Reshaping a nanobody against the RelE toxin of Methanosphaera

The target is RelE, an addiction module toxin from Methanosphaera, shown here as a chain that may be only one domain of the protein. The site combines a loop of mixed greasy and charged residues, the face of several strands, and a short helix leading into the chain's acidic end.

The target sequence is: MTYEVTMEKDLDKKLEEIQSVNFKEYTLFTKKVEQIQNYAPIMKNHRIHFNTFEKPLQDFKWVEVNDKILVFKLDTIKQEIHLCEYLPQEEVFE

The starting binder, a nanobody, is: QVQLQESGGGLVQPGGSLRLSCAASGRISPTNAMSWFRQAPGKEREFVATALGRAGGRFYADSVQGRFTVSRDNAKNTVYLQMNSLKPEDTAVYYCAIIKYTGGSPTDIYWGQGTQVTVSS

Modelled complex:
Amino acid sequence: MTYEVTMEKDLDKKLEEIQSVNFKEYTLFTKKVEQIQNYAPIMKNHRIHFNTFEKPLQDFKWVEVNDKILVFKLDTIKQEIHLCEYLPQEEVFE
Amino acid sequence: QVQLQESGGGLVQPGGSLRLSCAASGRISPTNAMSWFRQAPGKEREFVATALGRAGGRFYADSVQGRFTVSRDNAKNTVYLQMNSLKPEDTAVYYCAIIKYTGGSPTDIYWGQGTQVTVSS
Repeated sequence: MTYEVTMEKDLDKKLEEIQSVNFKEYTLFTKKVEQIQNYAPIMKNHRIHFNTFEKPLQDFKWVEVNDKILVFKLDTIKQEIHLCEYLPQEEVFE
Repeated sequence: QVQLQESGGGLVQPGGSLRLSCAASGRISPTNAMSWFRQAPGKEREFVATALGRAGGRFYADSVQGRFTVSRDNAKNTVYLQMNSLKPEDTAVYYCAIIKYTGGSPTDIYWGQGTQVTVSS
């Protein structure tokens, strides 16, 4: 059972650019998304946890990839992963 | 200390538009999340939109996707919410928030006082 992946339009445009100028980075990004898809259905059974923003943005999770973070929202009921943003950690964290 | 002042709320008919502004007094960083939340009577406060990080990555609650646009002006320490195609269910007090995150944990959270948006015939 595979979670459906959607993404913000601005992120989609960013990924198109990355695909054209740094295919290695793009490939590693897509591998990370596949890992999220694989882990999402088994998380509760294996006590797997993604990093989560604490309140008040607690609906959003993040993972590291390519020395950046990928921010996403996970809906285990609808079985959806929504990719929100992909950027260097220093752009977001103090 | 950071203080936030929302403005731009009001009464509008369904289908109308409003633009909310939130100006911060004091020093904030471009890395801070600048977000909008709303609270309708009898309901819990809910996320609406955020401009996350220096690049201003923008994402939205499902209920406002395609109708609302968040933007930020770091030079003015101001975040905006352009609300189009307004519906009665958008009626709420809208709050802006500025959040400093360190590794997913907030070290500071600043809330505005709120501005009322009412969408009614």

Residues are numbered sequentially along each chain, without an antibody numbering scheme. Nothing here is measured in a lab: every structure and outcome is a computer prediction. Each step makes one substitution in the binder and is compared with the working design, the best version so far.

If leucine in place of Ile99 goes into the binder, is the predicted complex more or less stable? Less stable, so Ile99 stays. In CDR3, the third binding loop, either side chain rests on the target's Pro56 and Leu57. Hydrogen bonds shift elsewhere, however: new ones reach the target's Lys73 and Lys55, while the binder's Ser29 and Thr31 release the target's Glu94, and a backbone bond to its Glu91 goes. Isoleucine branches closer to the backbone than leucine, and that shape may seat the binder better.

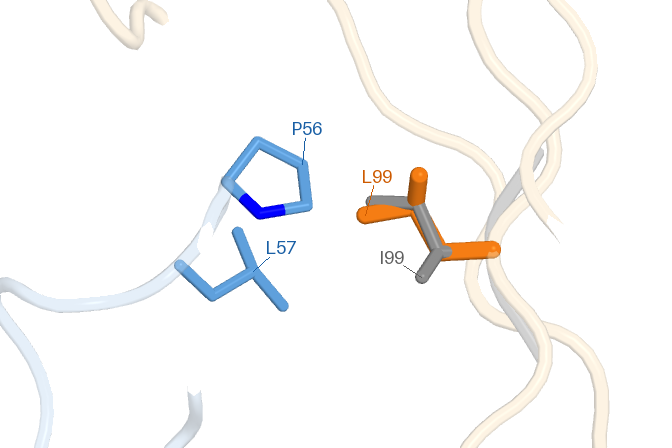
Leucine in place of Ile99 beside the target's Pro56 and Leu57, with the old side chain gray, the new one orange and target residues blue. These views use one predicted model apiece and draw its polar contacts as dashes; the discussion ignores those that don't recur across predictions.

Is alanine in place of Ile109 worth keeping? No, predicted binding declines with it. This CDR3 isoleucine lies against the target's Pro56, whereas alanine makes no lasting contact. A lone methyl group is probably too short to cover the proline's nonpolar ring.

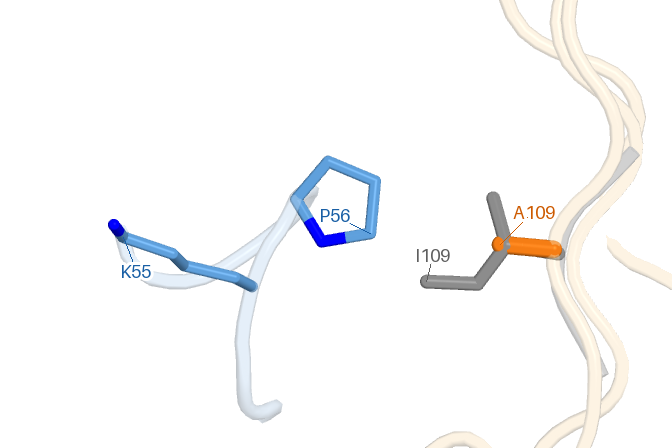
Alanine in place of Ile109, with the target's Lys55 and Pro56.

Is alanine in place of Arg58 likely to strengthen binding? Yes, the prediction improves, and Ala58 joins the working design. The arginine, in CDR2, forms a salt bridge with the target's Asp10, while alanine only grazes the target's Glu8. The contacts do not explain the gain, though a salt bridge may fail to repay the cost of pinning down a long, flexible side chain.

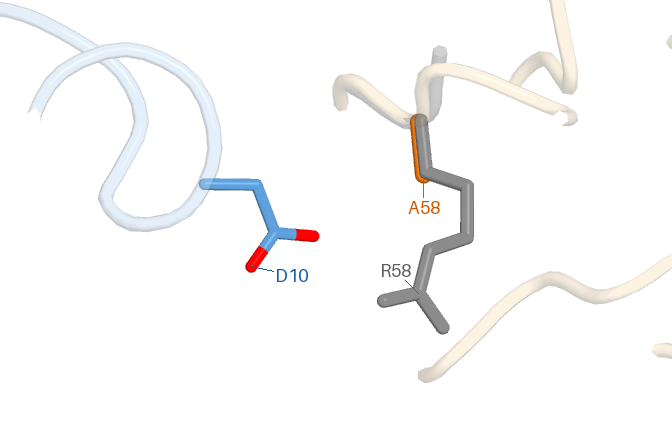
Alanine in place of Arg58, with the target's Asp10.

Is isoleucine in place of Phe59 a good or bad idea for binding? A bad one, as predicted affinity drops. The CDR2 phenylalanine spreads across the target's Glu8, Phe60, Val71, Cys84 and Glu85, of which isoleucine keeps only Phe60 and Cys84. The binder gains a backbone hydrogen bond to Glu85 but loses packing on the target's Leu57, Glu91 and Val92. This broad patch seems to suit a flat ring.

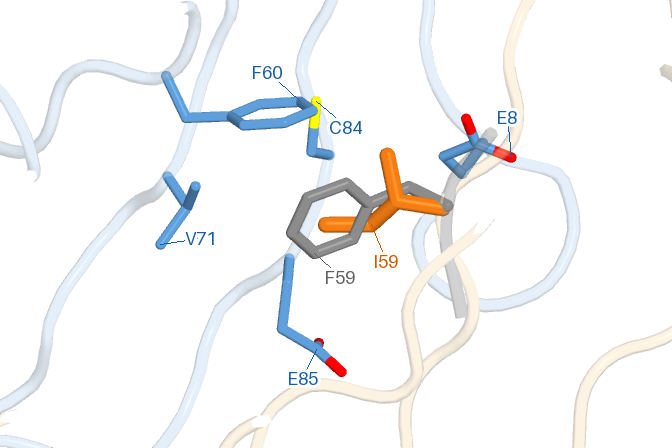
Isoleucine in place of Phe59, with the target's Glu8, Phe60, Val71, Cys84 and Glu85.

Does glutamate in place of Lys100 strengthen or weaken the modelled complex? It weakens it greatly and is set aside. The CDR3 lysine only brushes the target's Glu94, yet with glutamate no reliable binding arrangement emerges. Repulsion between the new negative charge and the target's acidic end is a plausible cause.

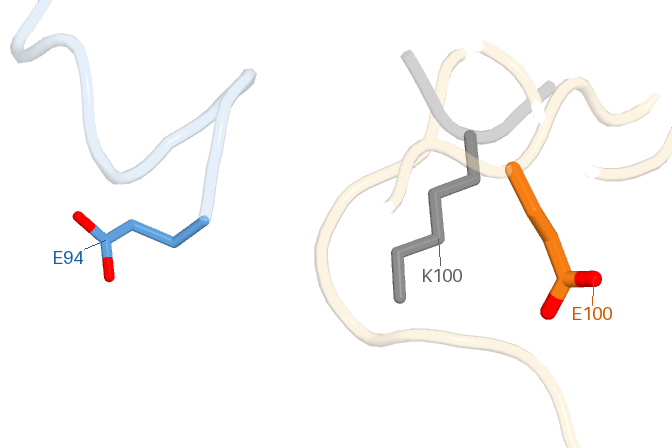
Glutamate in place of Lys100, with the target's Glu94.

How does the variant with serine in place of Arg54 stack up against the working design? It falls behind in predicted binding. This CDR2 arginine lies along the target's Glu91, pairs with its charge and adds a hydrogen bond from its own backbone. Serine scarcely reaches Glu91, and new packing of the binder's Lys100 on the target's Glu94 does not compensate. Unlike Arg58, this arginine appears to earn its place, perhaps because it combines charge with close packing.

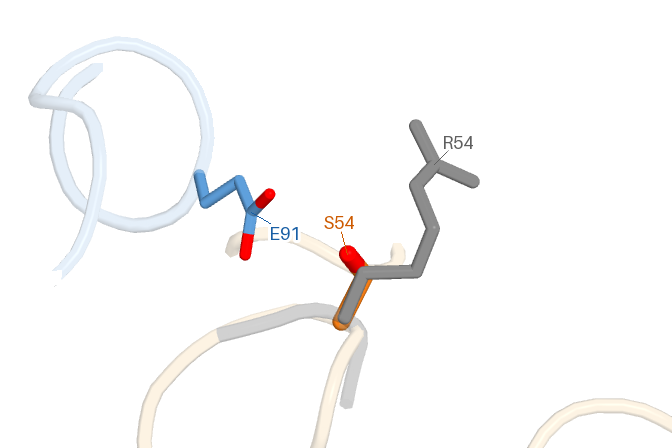
Serine in place of Arg54, with the target's Glu91.

With glycine in place of Leu52, is the complex expected to be more or less stable? Far less stable, so Leu52 remains. The leucine extends from CDR2 onto the target's Val92, and without it the binder has no dependable predicted position. Glycine removes a hydrophobic contact and may also loosen the loop.

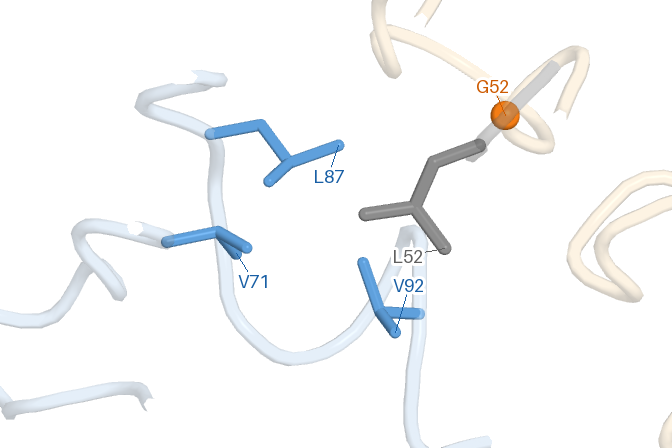
Glycine in place of Leu52, laid onto the earlier design's pose, with the target's Val71, Leu87 and Val92.

Would tyrosine in place of Gly57 be worth adopting? No, computed binding declines sharply. The CDR2 glycine hardly meets the target's Glu85, while tyrosine presses against Glu85, Leu87 and Glu91. The binder also gains a hydrogen bond to the target's Lys73 and a salt bridge to its Glu94, although the binder's Phe59 leaves the target's Glu8. More contact need not mean a better fit: the ring may crowd the interface, or the loop may need glycine's backbone freedom.

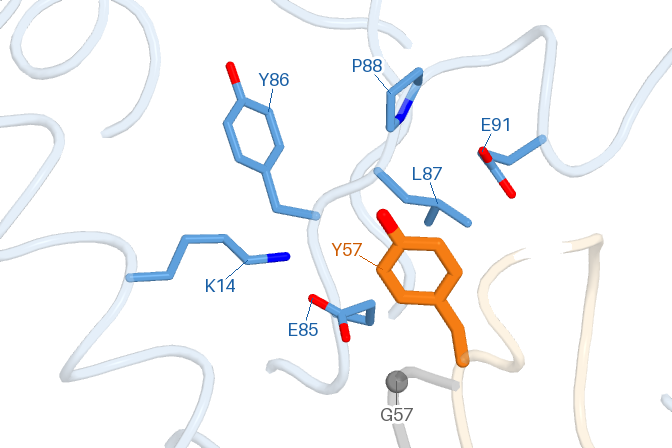
Tyrosine in place of Gly57, with target residues including Glu85, Leu87 and Glu91.

Is glutamine in place of Tyr101 likely to strengthen binding? No, it is predicted to weaken it greatly. The CDR3 tyrosine nestles among the target's Phe53, Leu57 and Phe93 and hydrogen bonds to the backbone of Glu54 and Leu57. Glutamine keeps the phenylalanine contacts and makes a backbone bond with the target's Glu94, but loses the rest. The binder's Gly104, Ser105 and Pro106 also release the target's Glu54, suggesting that tyrosine anchors this whole stretch.

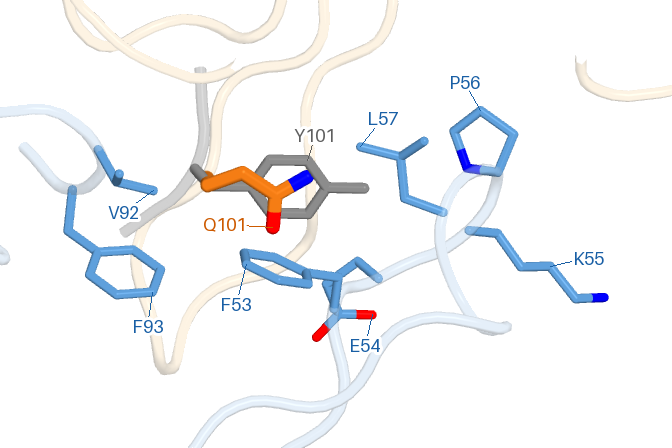
Glutamine in place of Tyr101, with target residues including Phe53, Glu54, Leu57 and Phe93.

What about serine in place of Ile99, good idea or bad? Bad, since modelled binding drops. Serine still touches the target's Pro56 but no longer reaches Leu57, and a new backbone hydrogen bond from the binder's Tyr60 to the target's Glu8 does not offset that. A small polar group seems a poor match for this greasy surface.

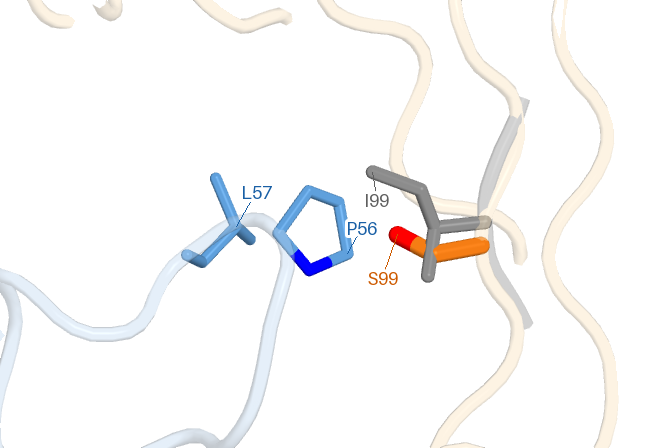
Serine in place of Ile99, with the target's Pro56 and Leu57.

Does valine in place of Leu52 strengthen or weaken the predicted complex? It weakens it by a wide margin. Leucine sits firmly on the target's Val92, whereas valine merely skims Leu87, Glu91 and Val92. The binder gains a hydrogen bond to the target's Lys73, and its Phe59 slips off the target's Glu8. Taken with the glycine result, this suggests that the position needs reach as well as hydrophobicity.

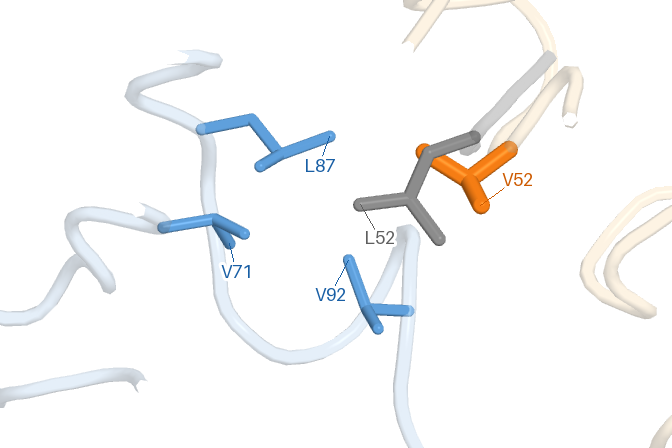
Valine in place of Leu52, with the target's Val71, Leu87 and Val92.

Where does alanine in place of Ile99 stand against the working design? Far behind in the predictions. Like serine, it keeps the target's Pro56 and loses Leu57. Small gains appear at the target's Glu8, Lys55 and Glu94, but the salt bridge between the binder's Asp62 and the target's Lys73 breaks. Why alanine fares worse than serine is unclear, but the substitutions here suggest that both isoleucine's size and its shape matter.

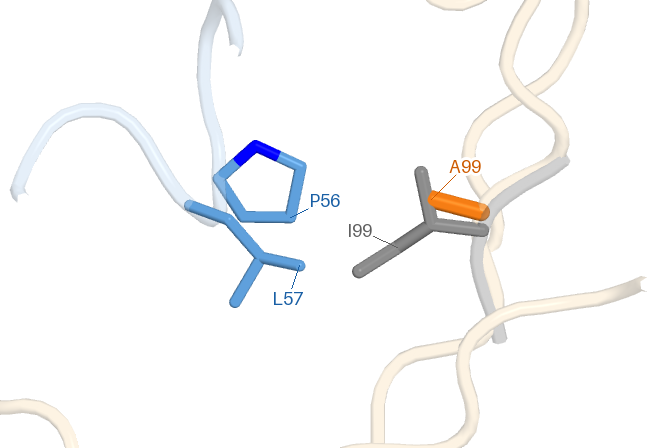
Alanine in place of Ile99, with the target's Pro56 and Leu57.

If the binder takes phenylalanine in place of Ala33, is the computed complex more or less stable? More stable, and Phe33 enters the working design. The CDR1 alanine is only in fleeting contact with the target's Leu57. Phenylalanine settles against Phe53, Leu57 and Val92, and the binder's Leu52 now also meets the target's Leu87. The ring probably fills a hydrophobic gap between the target's loop and helix.

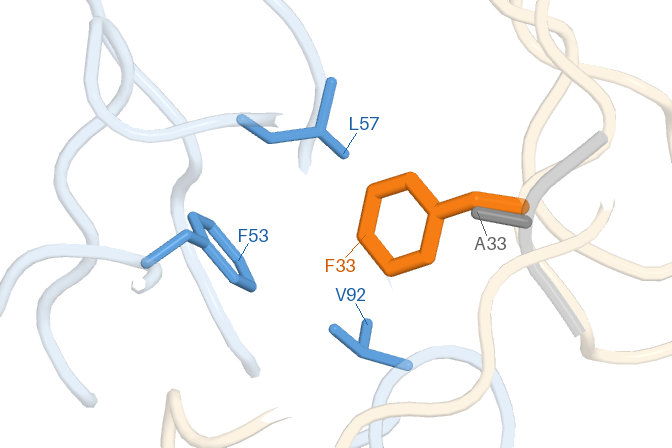
Phenylalanine in place of Ala33, with the target's Phe53, Leu57 and Val92.

Is tyrosine in place of Ser29 worth keeping? Not especially; predicted binding barely changes, so Ser29 stays. The CDR1 serine hydrogen bonds to the target's Glu94, while tyrosine finds no steady partner. The binder's Thr31 adds packing and a hydrogen bond to the backbone of that glutamate, which may cover the loss.

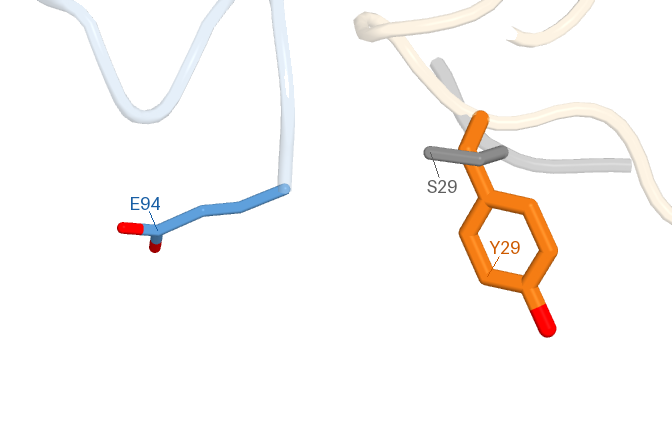
Tyrosine in place of Ser29, with the target's Glu94.

Is serine in place of Thr31 likely to strengthen binding? Yes, by the prediction, and Ser31 is carried forward. Both CDR1 residues lean on the target's Glu91 and hydrogen bond to Glu94, but serine also contacts Val92. Dropping the methyl group while keeping the hydroxyl may let the loop sit closer to the helix.

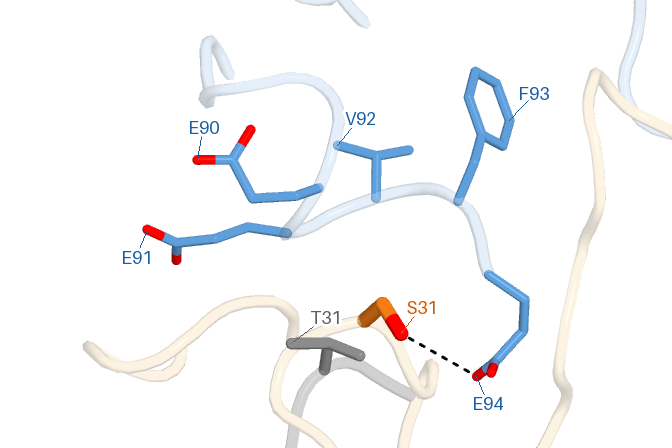
Serine in place of Thr31, with the target's Glu90 through Glu94.

Is tyrosine in place of Gly53 a good or bad idea? A bad one, with a steep fall in expected affinity. This CDR2 glycine sits just at the edge of the target's Leu87 and Glu91, and tyrosine makes no stable contact. The binder's Arg54 loses its backbone hydrogen bond to Glu91, and its Trp111 leaves the target's Pro56. The bulky residue probably distorts the loop and shifts the binder.

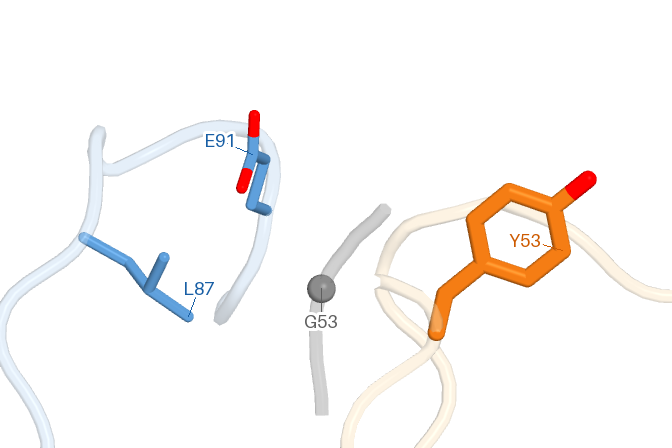
Tyrosine in place of Gly53, with the target's Leu87 and Glu91.

Does arginine in place of Lys100 strengthen or weaken the modelled complex? Neither, so Lys100 is retained. By this step the lysine lies against the target's Glu94, and arginine does the same, while the binder's Ser29 regains its hydrogen bond to that residue. Together with the glutamate result, this suggests that charge matters more here than exact shape.

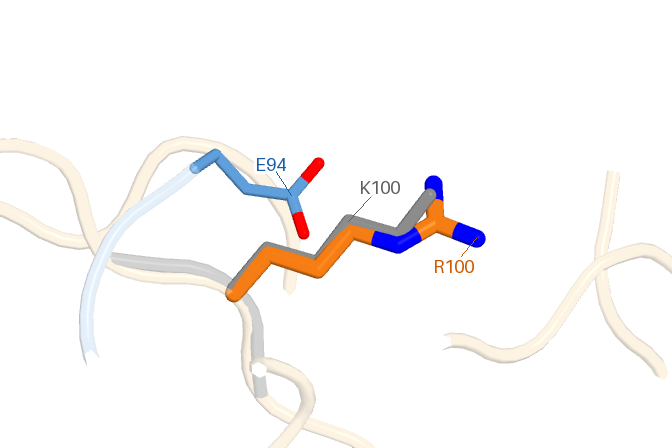
Arginine in place of Lys100, with the target's Glu94.

The best design overall carries serine in place of Thr31, phenylalanine in place of Ala33 and alanine in place of Arg58. Its predicted binding is far better than the starting binder's, and its interface is modelled with confidence.

Its sequence is: QVQLQESGGGLVQPGGSLRLSCAASGRISPSNFMSWFRQAPGKEREFVATALGRAGGAFYADSVQGRFTVSRDNAKNTVYLQMNSLKPEDTAVYYCAIIKYTGGSPTDIYWGQGTQVTVSS

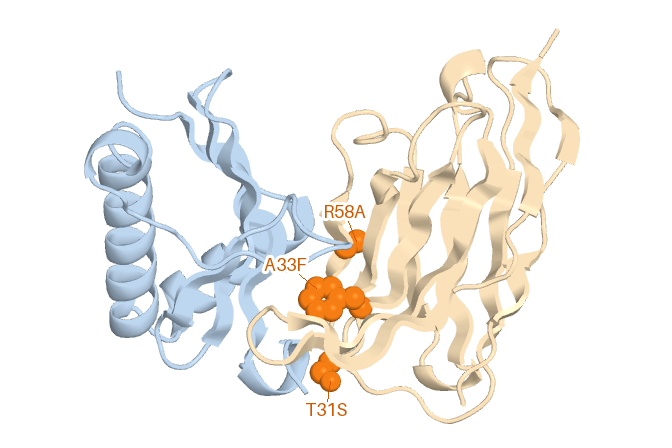
The whole final complex, with the target pale blue, the binder pale orange and the side chains that differ from the start as orange spheres.

What does this target want from a binder? The predictions favor well-fitted hydrophobic side chains at the core. The binder's Phe33 and Tyr101 supply rings for the patch around the target's Phe53 and Leu57, with the tyrosine also bonding to the loop's backbone. Its Ile99 and Ile109 cover the target's Pro56, its Leu52 reaches the target's Val92, and its Phe59 spans the strands. The binder's framework residues Phe37, Phe47 and Trp111 also rest on the target's loop, though no step tests them.

At the target's acidic end, the predictions favor arginine at binder position 54, lysine or arginine at 100, and a small hydroxyl at 31. They prefer alanine to arginine at 58 and accept either serine or tyrosine at 29. They weigh against shrinking or reshaping the hydrophobic anchors, putting a bulky ring in place of the binder's Gly53 or Gly57, and placing a negative charge at position 100, beside the target's Glu94.